# Minibinder variants against an ArsA HSP20-like domain-containing protein

The target is an ArsA HSP20-like domain-containing protein from Bacillaceae, possibly a single domain of it.

Target sequence: MENRKKTEQHELRKWLDLLCGESFTCELDEKTFRIDVFETDTHYIIEAEIPNCLKEQLTVLCETNAIIIQIHKEKALWKQRAVPLPFPLQHKQICAYFSDPTLEIHISKAENANNANRYAIIINERN

Starting binder sequence: MRARYATPDGKMILDLALGENNLTVILKYKGKSIRFVRSRYRAEDEEYVTYRFRRMAKILAEELGEDVKDIERIAQPLLEALLEFVRRYVQ

In silico complex, binder last:
């Protein structure tokens, strides 16, 4: 029981280290846009660096185990990046904020939402 | 390789862990903790490290309900320690 909890926490940290630190991530950053992940006591925060972009050009989609960030130019998809997660998003509260050039996606560690279907997240202005 | 730095009053703590592939940066203040991980092979970009450290300070200030500029001022010696650590041990 204690070993299961430590193993799950260890695997999550390995995933965060992989997502943030891999040379593969460096190649994706250059092809699309840079992403960094911060961990607080209560949230994971995904920050995407998307300069010279309007909020209306951005779409954030939640899938079962991934956040998809899309940039549109003149009604067409221009760039897309998937951020895989080692936990399902069904019960996570997720909020998105944009203040040029930063898109922030806040994923609560608490399991207090009920997201029944795949959906787009409303992107708010950053205060 | 591990290091711990503190502000002169001992209240804000910066913990650094340099592993084979990654640099882990943890900023702690008033019971809140922010963790950031960076590839050690990309950590030599001091402008980017500075930018991300200031993002950590901003997140910390928001978690505490405090003014961002005040937290950045308090954290400034720790940013300087982080950059010195990177210069000495990452390159």
């Amino acid at each position: 029981m204690e070993n299961r909890k430590k193993t799950e926490q260890h695997e999550l940290r390995k995933w965060l280290d992989l997502l943030c630190g891999e040379s593969f991530t460096c190649e994706l950053d250059e092809k699309t846009f840079r992403i960094d992940v911060f961990e607080t006591d209560t949230h994971y925060i995904i920050e995407a660096e998307i300069p010279n972009c309007l909020k209306e050009q951005l779409t954030v989609l939640c899938e079962t185990n991934a956040i998809i960030i899309q940039i549109h130019k003149e009604k067409a998809l221009w760039k897309q990046r998937a951020v895989p997660l080692p936990f399902p998003l069904q019960h996570k509260q997720i909020c998105a904020y944009f203040s040029d050039p930063t898109l922030e996606i806040h994923i609560s560690k608490a399991e207090n939402a009920n997201n029944a279907n795949r959906y787009a997240i409303i992107i708010n202005e950053r205060n | 390789m591990r290091a711990r730095y503190a502000t002169p009053d001992g209240k804000m703590i910066l913990d650094l862990a340099l592993g084979e592939n990654n640099l882990t940066v943890i900023l702690k203040y008033k019971g809140k903790s922010i963790r950031f991980v960076r590839s050690r092979y990309r950590a030599e970009d001091e402008e980017y490290v500075t930018y991300r450290f200031r993002r950590m300070a901003k997140i910390l200030a928001e978690e505490l309900g405090e003014d961002v500029k005040d937290i950045e001022r308090i954290a400034q010696p720790l940013l300087e320690a982080l950059l010195e650590f990177v210069r000495r041990y990452v390159q």

Every structure and outcome here comes from a computer model of the interface, not from measurement.

## Round 1: Tyr5 to Phe, Ile34 to Val

Is mutating the binder's Tyr5 to Phe and Ile34 to Val beneficial, detrimental or neutral?

Neutral, by prediction. Binder position 5, in strand 1, has no stable contact either way. In strand 4, the shorter Val34 keeps target Phe38 but loses Thr40, apparently at little cost. The starting design remains the incumbent, the best so far and the basis for the next round.

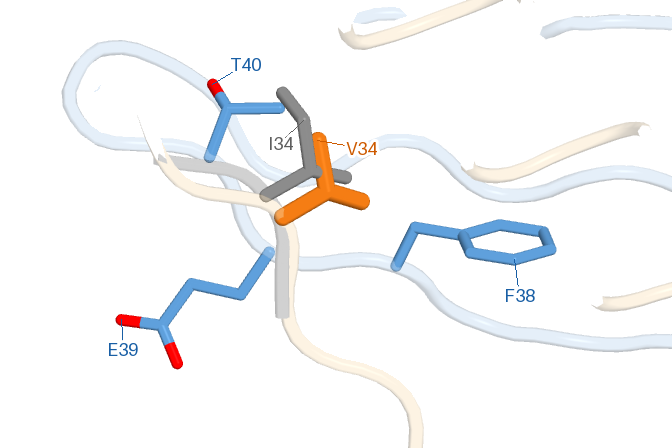
Ile34 to Val, with the old side chain gray, the new one orange, and target Phe38, Glu39 and Thr40 blue. Throughout, dashed lines are the polar contacts of just the one model drawn; a bond that most other predictions lack is treated as absent in the text.

## Round 2: Arg35 to Gln, Glu62 to Arg

How does a binder with Arg35 to Gln and Glu62 to Arg compare with the incumbent?

It probably matches the incumbent, which stays. In strand 4, Gln35 gives up salt bridges to target Asp17 and Glu39 but preserves the backbone hydrogen bond to Glu39. In helix 1, Arg62 trades a salt bridge with target Arg126 for one with Glu104, which may compensate.

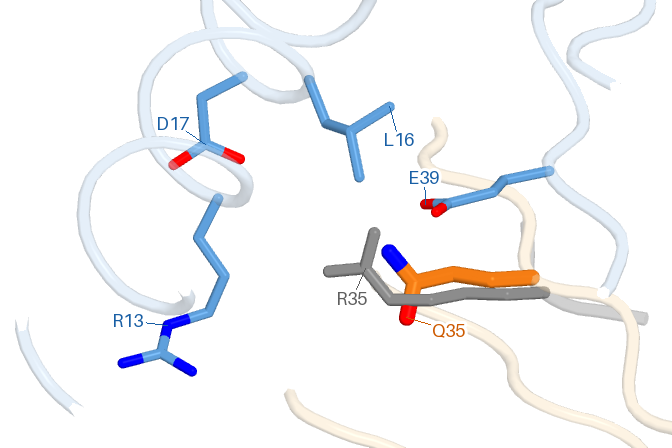
Arg35 to Gln beside target Arg13, Leu16, Asp17 and Glu39.

## Round 3: Lys32 to Tyr, Ile59 to Val

Can the binder take Lys32 to Tyr and Ile59 to Val without losing binding?

No, predicted binding drops, and both are discarded. Strand position 32 only grazes target Asp41 with either residue. In helix 1, Ile59 rests against target Phe38 and Ile45, whereas valine reaches only Ile45. Lost hydrophobic contact is the likely cause, though the mutations are not separated.

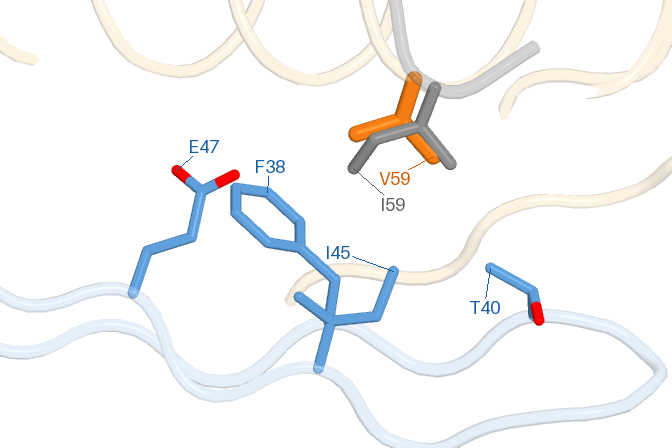
Ile59 to Val with target Phe38, Thr40, Ile45 and Glu47.

## Round 4: Arg35 to Val, Tyr51 to Lys

Is there any binding benefit from Arg35 to Val with Tyr51 to Lys?

No benefit and no harm are predicted, so the incumbent stands. Binder position 35 again loses its salt bridges while holding its backbone bond. In helix 1, Lys51 abandons tyrosine's hydrogen bonds to target Glu49 and Thr102, suggesting that these contribute little.

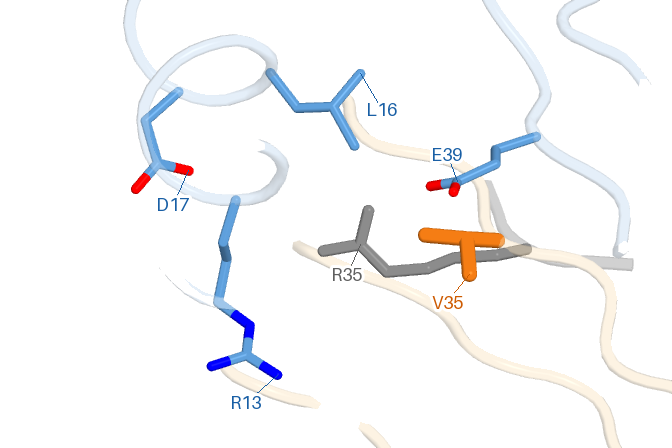
Arg35 to Val near target Arg13, Leu16, Asp17 and Glu39.

## Round 5: Tyr48 to Lys, Arg52 to Ile

Is a variant with Tyr48 to Lys and Arg52 to Ile going to bind worse?

No, it is predicted to bind better, and it becomes the incumbent. Both sites lie in helix 1. Binder Arg52 forms salt bridges with target Asp36, Glu47 and Glu49; isoleucine instead lies against Asp36 and Phe38. Binder Lys48 loses tyrosine's hydrogen bond to target Asp36 and brings a like charge near Arg34. Covering the target's aromatic ring with a nonpolar side chain may outweigh those losses, but the gain belongs to the pair.

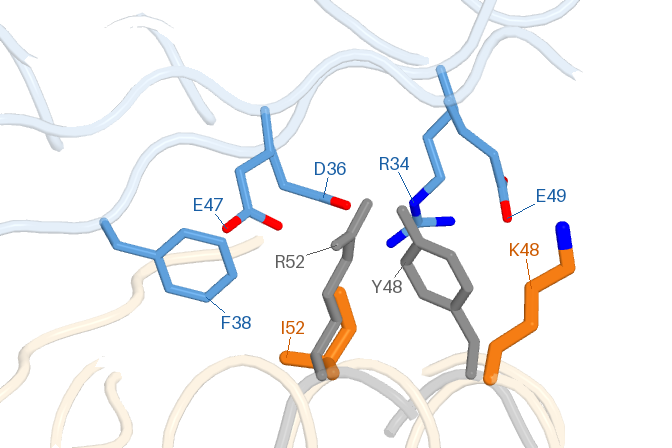
Arg52 to Ile and Tyr48 to Lys with target Arg34, Asp36, Phe38, Glu47 and Glu49.

## Round 6: Ile34 to Val, Phe36 to His

Do Ile34 to Val and Phe36 to His make a tighter or a looser binder than the incumbent?

Tighter, in the model, and both carry forward. In strand 4, His36 keeps a ring against target Phe38 and turns simple contact with Asp36 into a hydrogen bond, which phenylalanine cannot offer a carboxylate. Binder Val34 again loses target Thr40. Since that mutation is part of a neutral pair in round 1, histidine is the likelier contributor.

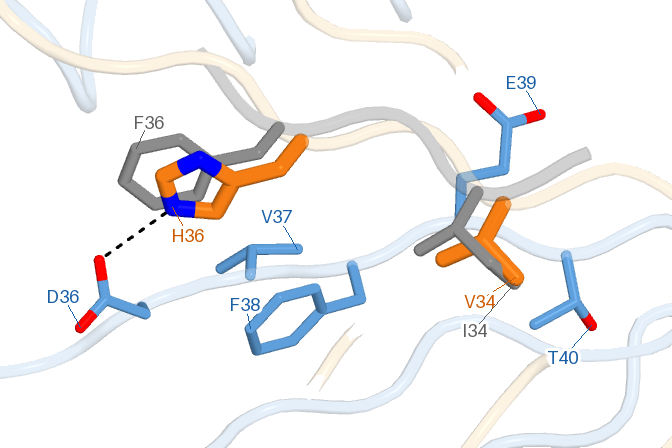
Phe36 to His and Ile34 to Val along target Asp36 through Thr40.

## Round 7: Arg42 to Met, Ile52 to Val

Which describes Arg42 to Met with Ile52 to Val: beneficial, detrimental or neutral?

The computed effect is neutral, and neither is kept. In the binder's loop, Met42 exchanges salt bridges to target Asp29 and Asp36 for contact with Cys26. It also removes a positive charge near target Arg34, perhaps offsetting the loss. Binder Val52 still reaches target Phe38.

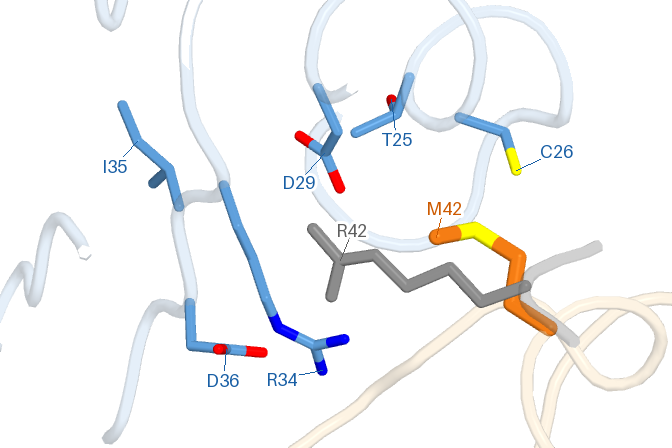
Arg42 to Met among target Cys26, Asp29, Arg34 and Asp36.

## Round 8: Ile59 to Tyr

How does Ile59 to Tyr fare against the incumbent?

It probably outperforms the incumbent and so replaces it. This helix tyrosine retains contact with target Phe38 and Ile45, extends to Glu47, Glu104 and His106, and hydrogen-bonds to both glutamates. A large ring tipped with a hydroxyl appears to suit a hydrophobic patch with an acidic rim. Here the credit goes to a single mutation.

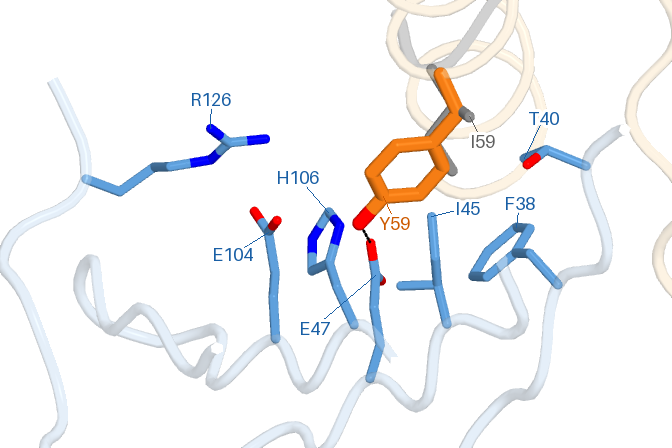
Ile59 to Tyr with target Phe38, Ile45, Glu47, Glu104 and His106.

## Round 9: Lys58 to Tyr

Can Lys58 to Tyr go in without sacrificing binding?

Yes, binding is expected to hold steady. In helix 1, lysine sits near the like charge of target Arg126, while tyrosine leans on that residue and hydrogen-bonds to it. The contacts do not explain why this brings no gain. The incumbent keeps lysine.

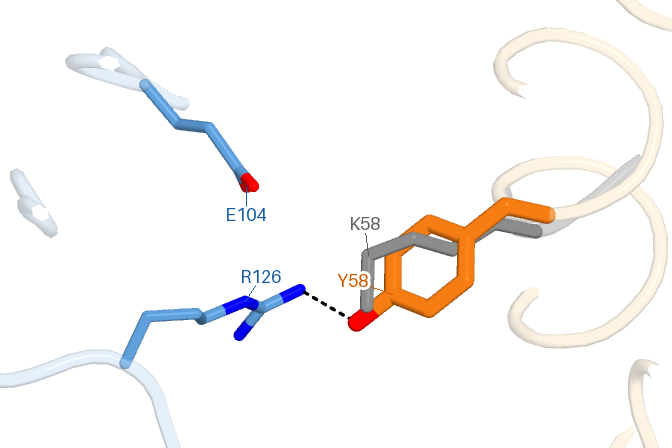
Lys58 to Tyr beside target Glu104 and Arg126.

## Round 10: Tyr41 to Lys

Does Tyr41 to Lys offer any binding benefit?

The model shows neither benefit nor harm, so tyrosine stays. In the binder's loop, Tyr41 rests on target Ser23, whereas lysine merely brushes Glu22. The ring's contact seems dispensable.

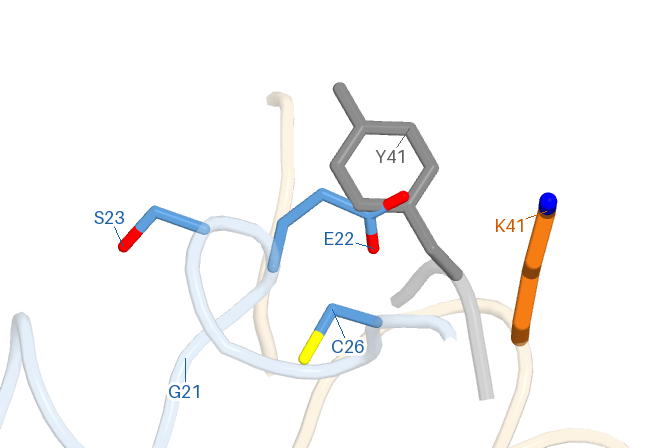
Tyr41 to Lys near target Gly21, Glu22, Ser23 and Cys26.

## Round 11: Arg35 to Glu, Val37 to Ile

Do Arg35 to Glu and Val37 to Ile make binding worse?

No, predicted binding is about equal, and the incumbent stays. Binder Glu35 loses the salt bridge to target Asp17 and sits near the like-charged Glu39, yet their backbone bond survives. Binder Ile37 keeps target Cys20 and shifts from Asp17 to Leu16. Tolerance of a charge reversal suggests that position 35 works mainly through its backbone.

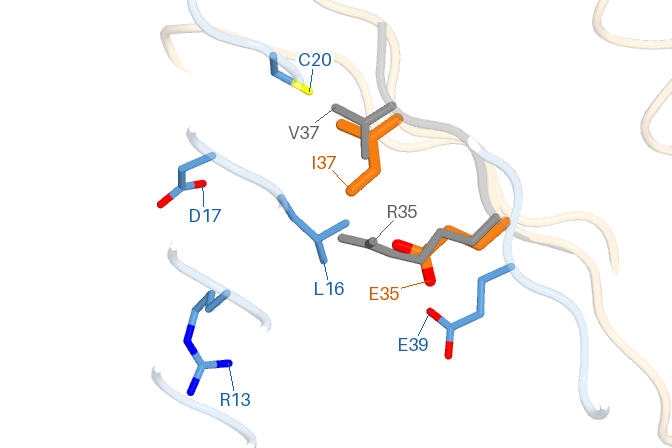
Arg35 to Glu and Val37 to Ile with target Leu16, Asp17, Cys20 and Glu39.

## Round 12: Ser39 to Leu, Tyr59 to Glu

Is the binder tighter or looser with Ser39 to Leu and Tyr59 to Glu?

Far looser, by prediction, and the pair is dropped. In strand 4, Leu39 still touches target Gly21 but loses serine's hydrogen bond to its backbone. Binder Glu59 retains only target Ile45 from tyrosine's broad network. Uncovering target Phe38 and placing a negative charge by the acidic rim plausibly explain the decline, although leucine may share the blame.

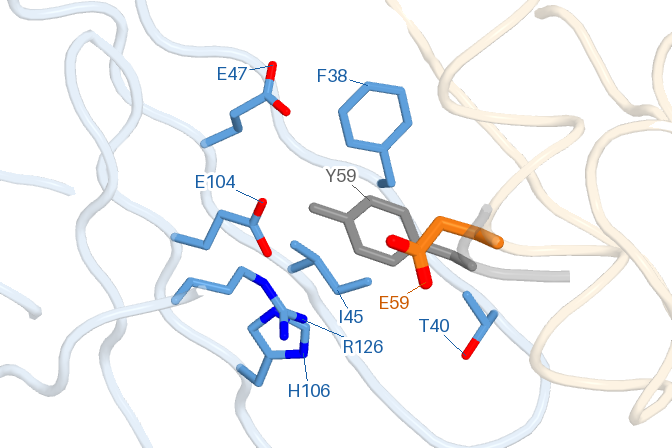
Tyr59 to Glu with target Phe38, Ile45, Glu47, Glu104 and His106.

## Round 13: Ser39 to Trp, Tyr51 to His

Is Ser39 to Trp with Tyr51 to His helpful, harmful or neutral?

Neutral, as computed, leaving the incumbent in place. Binder Trp39 loses the bond to target Gly21 and only skims Cys20, while binder His51 loses the bond to target Thr102. Serine's bond thus looks expendable, pointing to position 59 as the main problem in round 12.

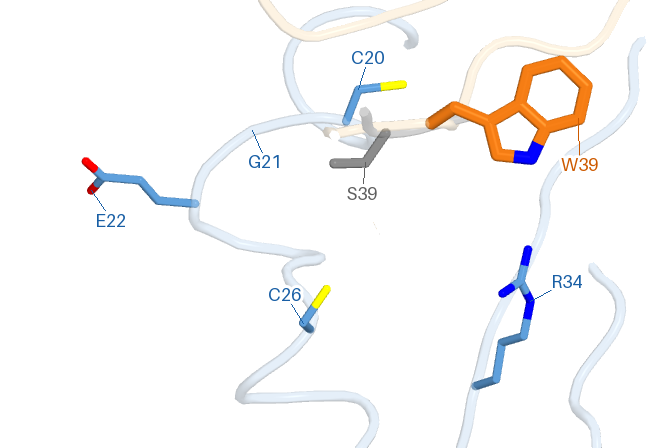
Ser39 to Trp near target Cys20, Gly21 and Glu22.

## Round 14: His36 to Tyr, Arg42 to Tyr

How do His36 to Tyr and Arg42 to Tyr measure up against the incumbent?

The variant probably matches it and is not adopted. Binder Tyr36 preserves the hydrogen bond to target Asp36 and the contact with Phe38, adding a bond to Arg34, so either polar ring seems to serve. Binder Tyr42 sheds arginine's salt bridges and touches only target Cys26.

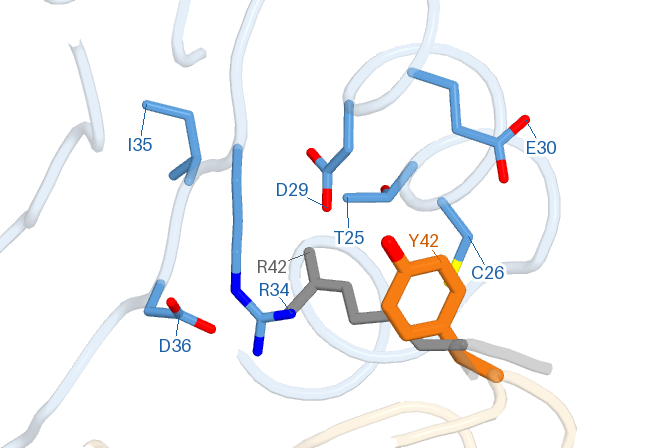
Arg42 to Tyr among target Cys26, Asp29, Arg34 and Asp36.

## Round 15: Val34 to Ala, Tyr41 to Asn

Can Val34 to Ala and Tyr41 to Asn be made without losing binding?

Yes, modelled binding holds, though neither is kept. Binder Ala34 no longer nestles against target Phe38 and Thr40, and binder Asn41 leaves target Ser23 for a faint touch on Cys26. Other binder residues may cover the target's Phe38 well enough.

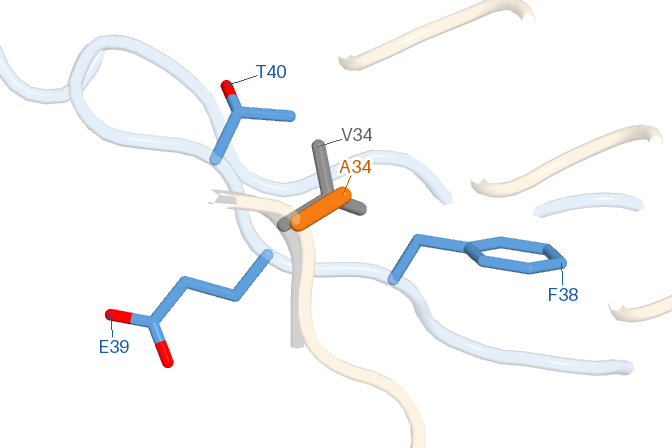
Val34 to Ala opposite target Phe38, Glu39 and Thr40.

## Round 16: Tyr41 to His

Is anything gained from Tyr41 to His?

No gain or loss is predicted, and the incumbent stands. The smaller ring gives up target Ser23 and only grazes Glu22 and Cys26, consistent with a peripheral loop position.

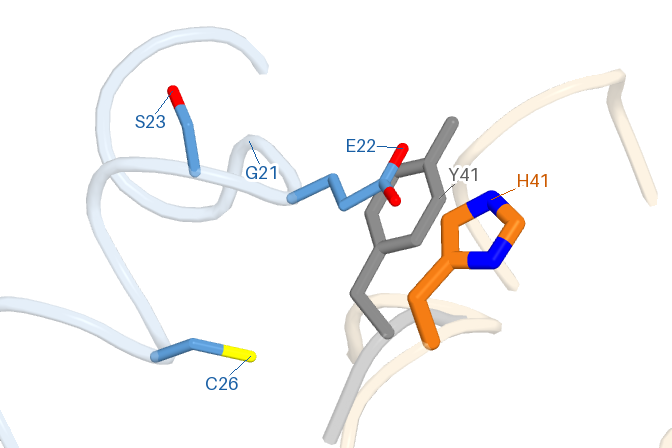
Tyr41 to His beside target Gly21, Glu22, Ser23 and Cys26.

## Round 17: Tyr41 to His, Lys58 to Ser

Does combining Tyr41 to His with Lys58 to Ser weaken binding?

No, computed binding is about the same, so neither carries forward. Binder His41 again makes only glancing contacts. Binder Ser58 removes the charge near target Arg126 without finding a stable partner, suggesting that any repulsion there is minor.

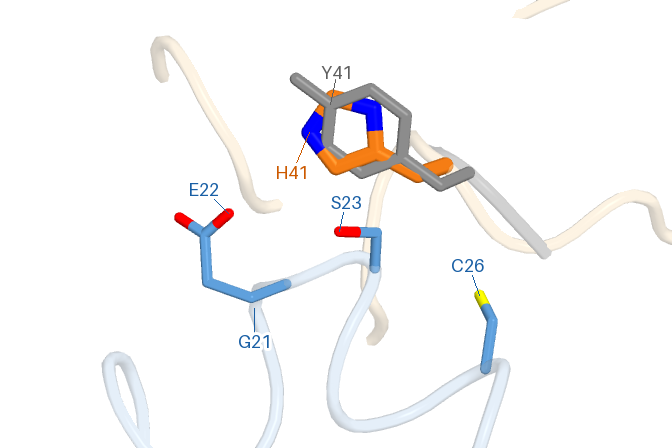
Tyr41 to His with target Gly21, Glu22, Ser23 and Cys26.

## Round 18: Arg35 to Ile

Relative to the incumbent, does Arg35 to Ile tighten or loosen binding?

Neither; predicted affinity matches, and arginine stays. Isoleucine loses the salt bridge to target Asp17 and the contact with like-charged Arg13, settling against Glu39. As with every substitution here, the backbone bond to target Glu39 persists.

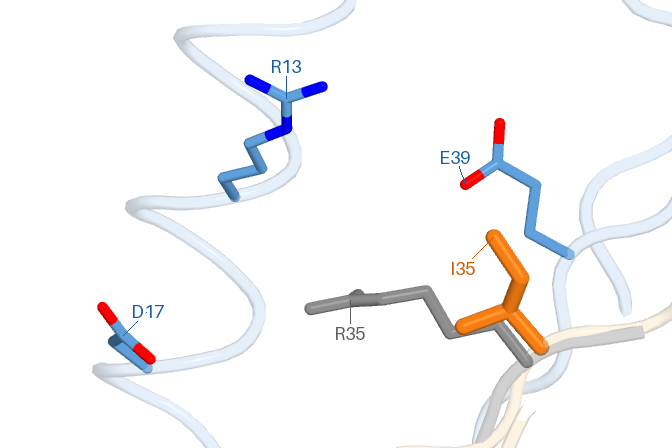
Arg35 to Ile near target Arg13, Asp17 and Glu39.

## Round 19: Arg42 to Asn

Does Arg42 to Asn count as beneficial, detrimental or neutral?

Neutral, in the prediction, so the incumbent is unchanged. Asparagine has no lasting contact, forfeiting salt bridges to target Asp29 and Asp36 and a hydrogen bond to the target's Ile35 backbone. Arginine's attractions may be offset by its proximity to target Arg34.

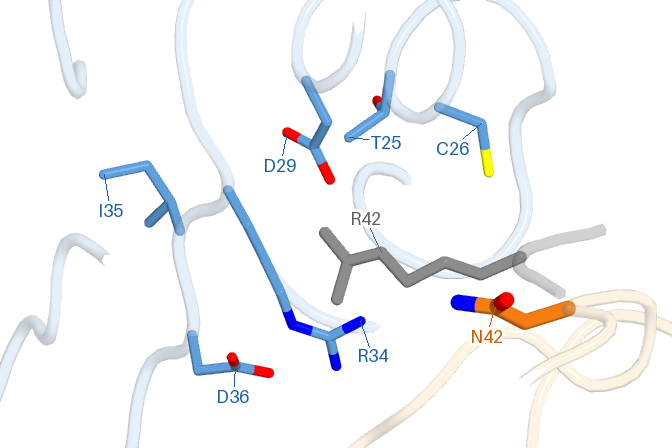
Arg42 to Asn among target Asp29, Arg34, Ile35 and Asp36.

## What this target wants from a binder

The best design overall is the round 8 variant, predicted to bind far better than the start. It carries Ile34 to Val, Phe36 to His, Tyr48 to Lys, Arg52 to Ile and Ile59 to Tyr.

Final binder sequence: MRARYATPDGKMILDLALGENNLTVILKYKGKSVRHVRSRYRAEDEEKVTYIFRRMAKYLAEELGEDVKDIERIAQPLLEALLEFVRRYVQ

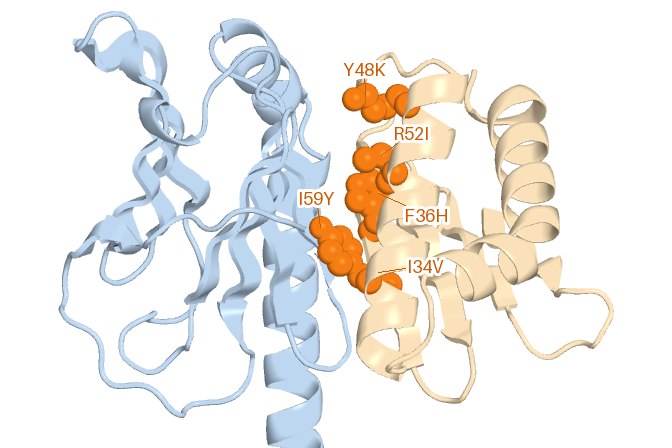
The whole final complex, with the target pale blue, the binder pale orange, and side chains that differ from the start as orange spheres.

The predictions favor covering target Phe38 while hydrogen-bonding to the acidic residues around it. The clearest preference is tyrosine at binder position 59, spanning target Phe38 and Ile45 and bonding to Glu47 and Glu104. Paired mutations also support a polar ring, histidine or tyrosine, at binder position 36 facing target Asp36, and a branched nonpolar residue, isoleucine or valine, at binder position 52, tested alongside Lys48.

Binder position 35 appears to need its backbone pairing with target Glu39 more than any particular side chain. Binder positions 34, 41, 42, 51 and 58 tolerate the substitutions tried, and several salt bridges can go without a predicted penalty. The main thing to avoid is a short or acidic residue at binder position 59: both variants with weaker predicted binding have one, and in both it loses touch with target Phe38.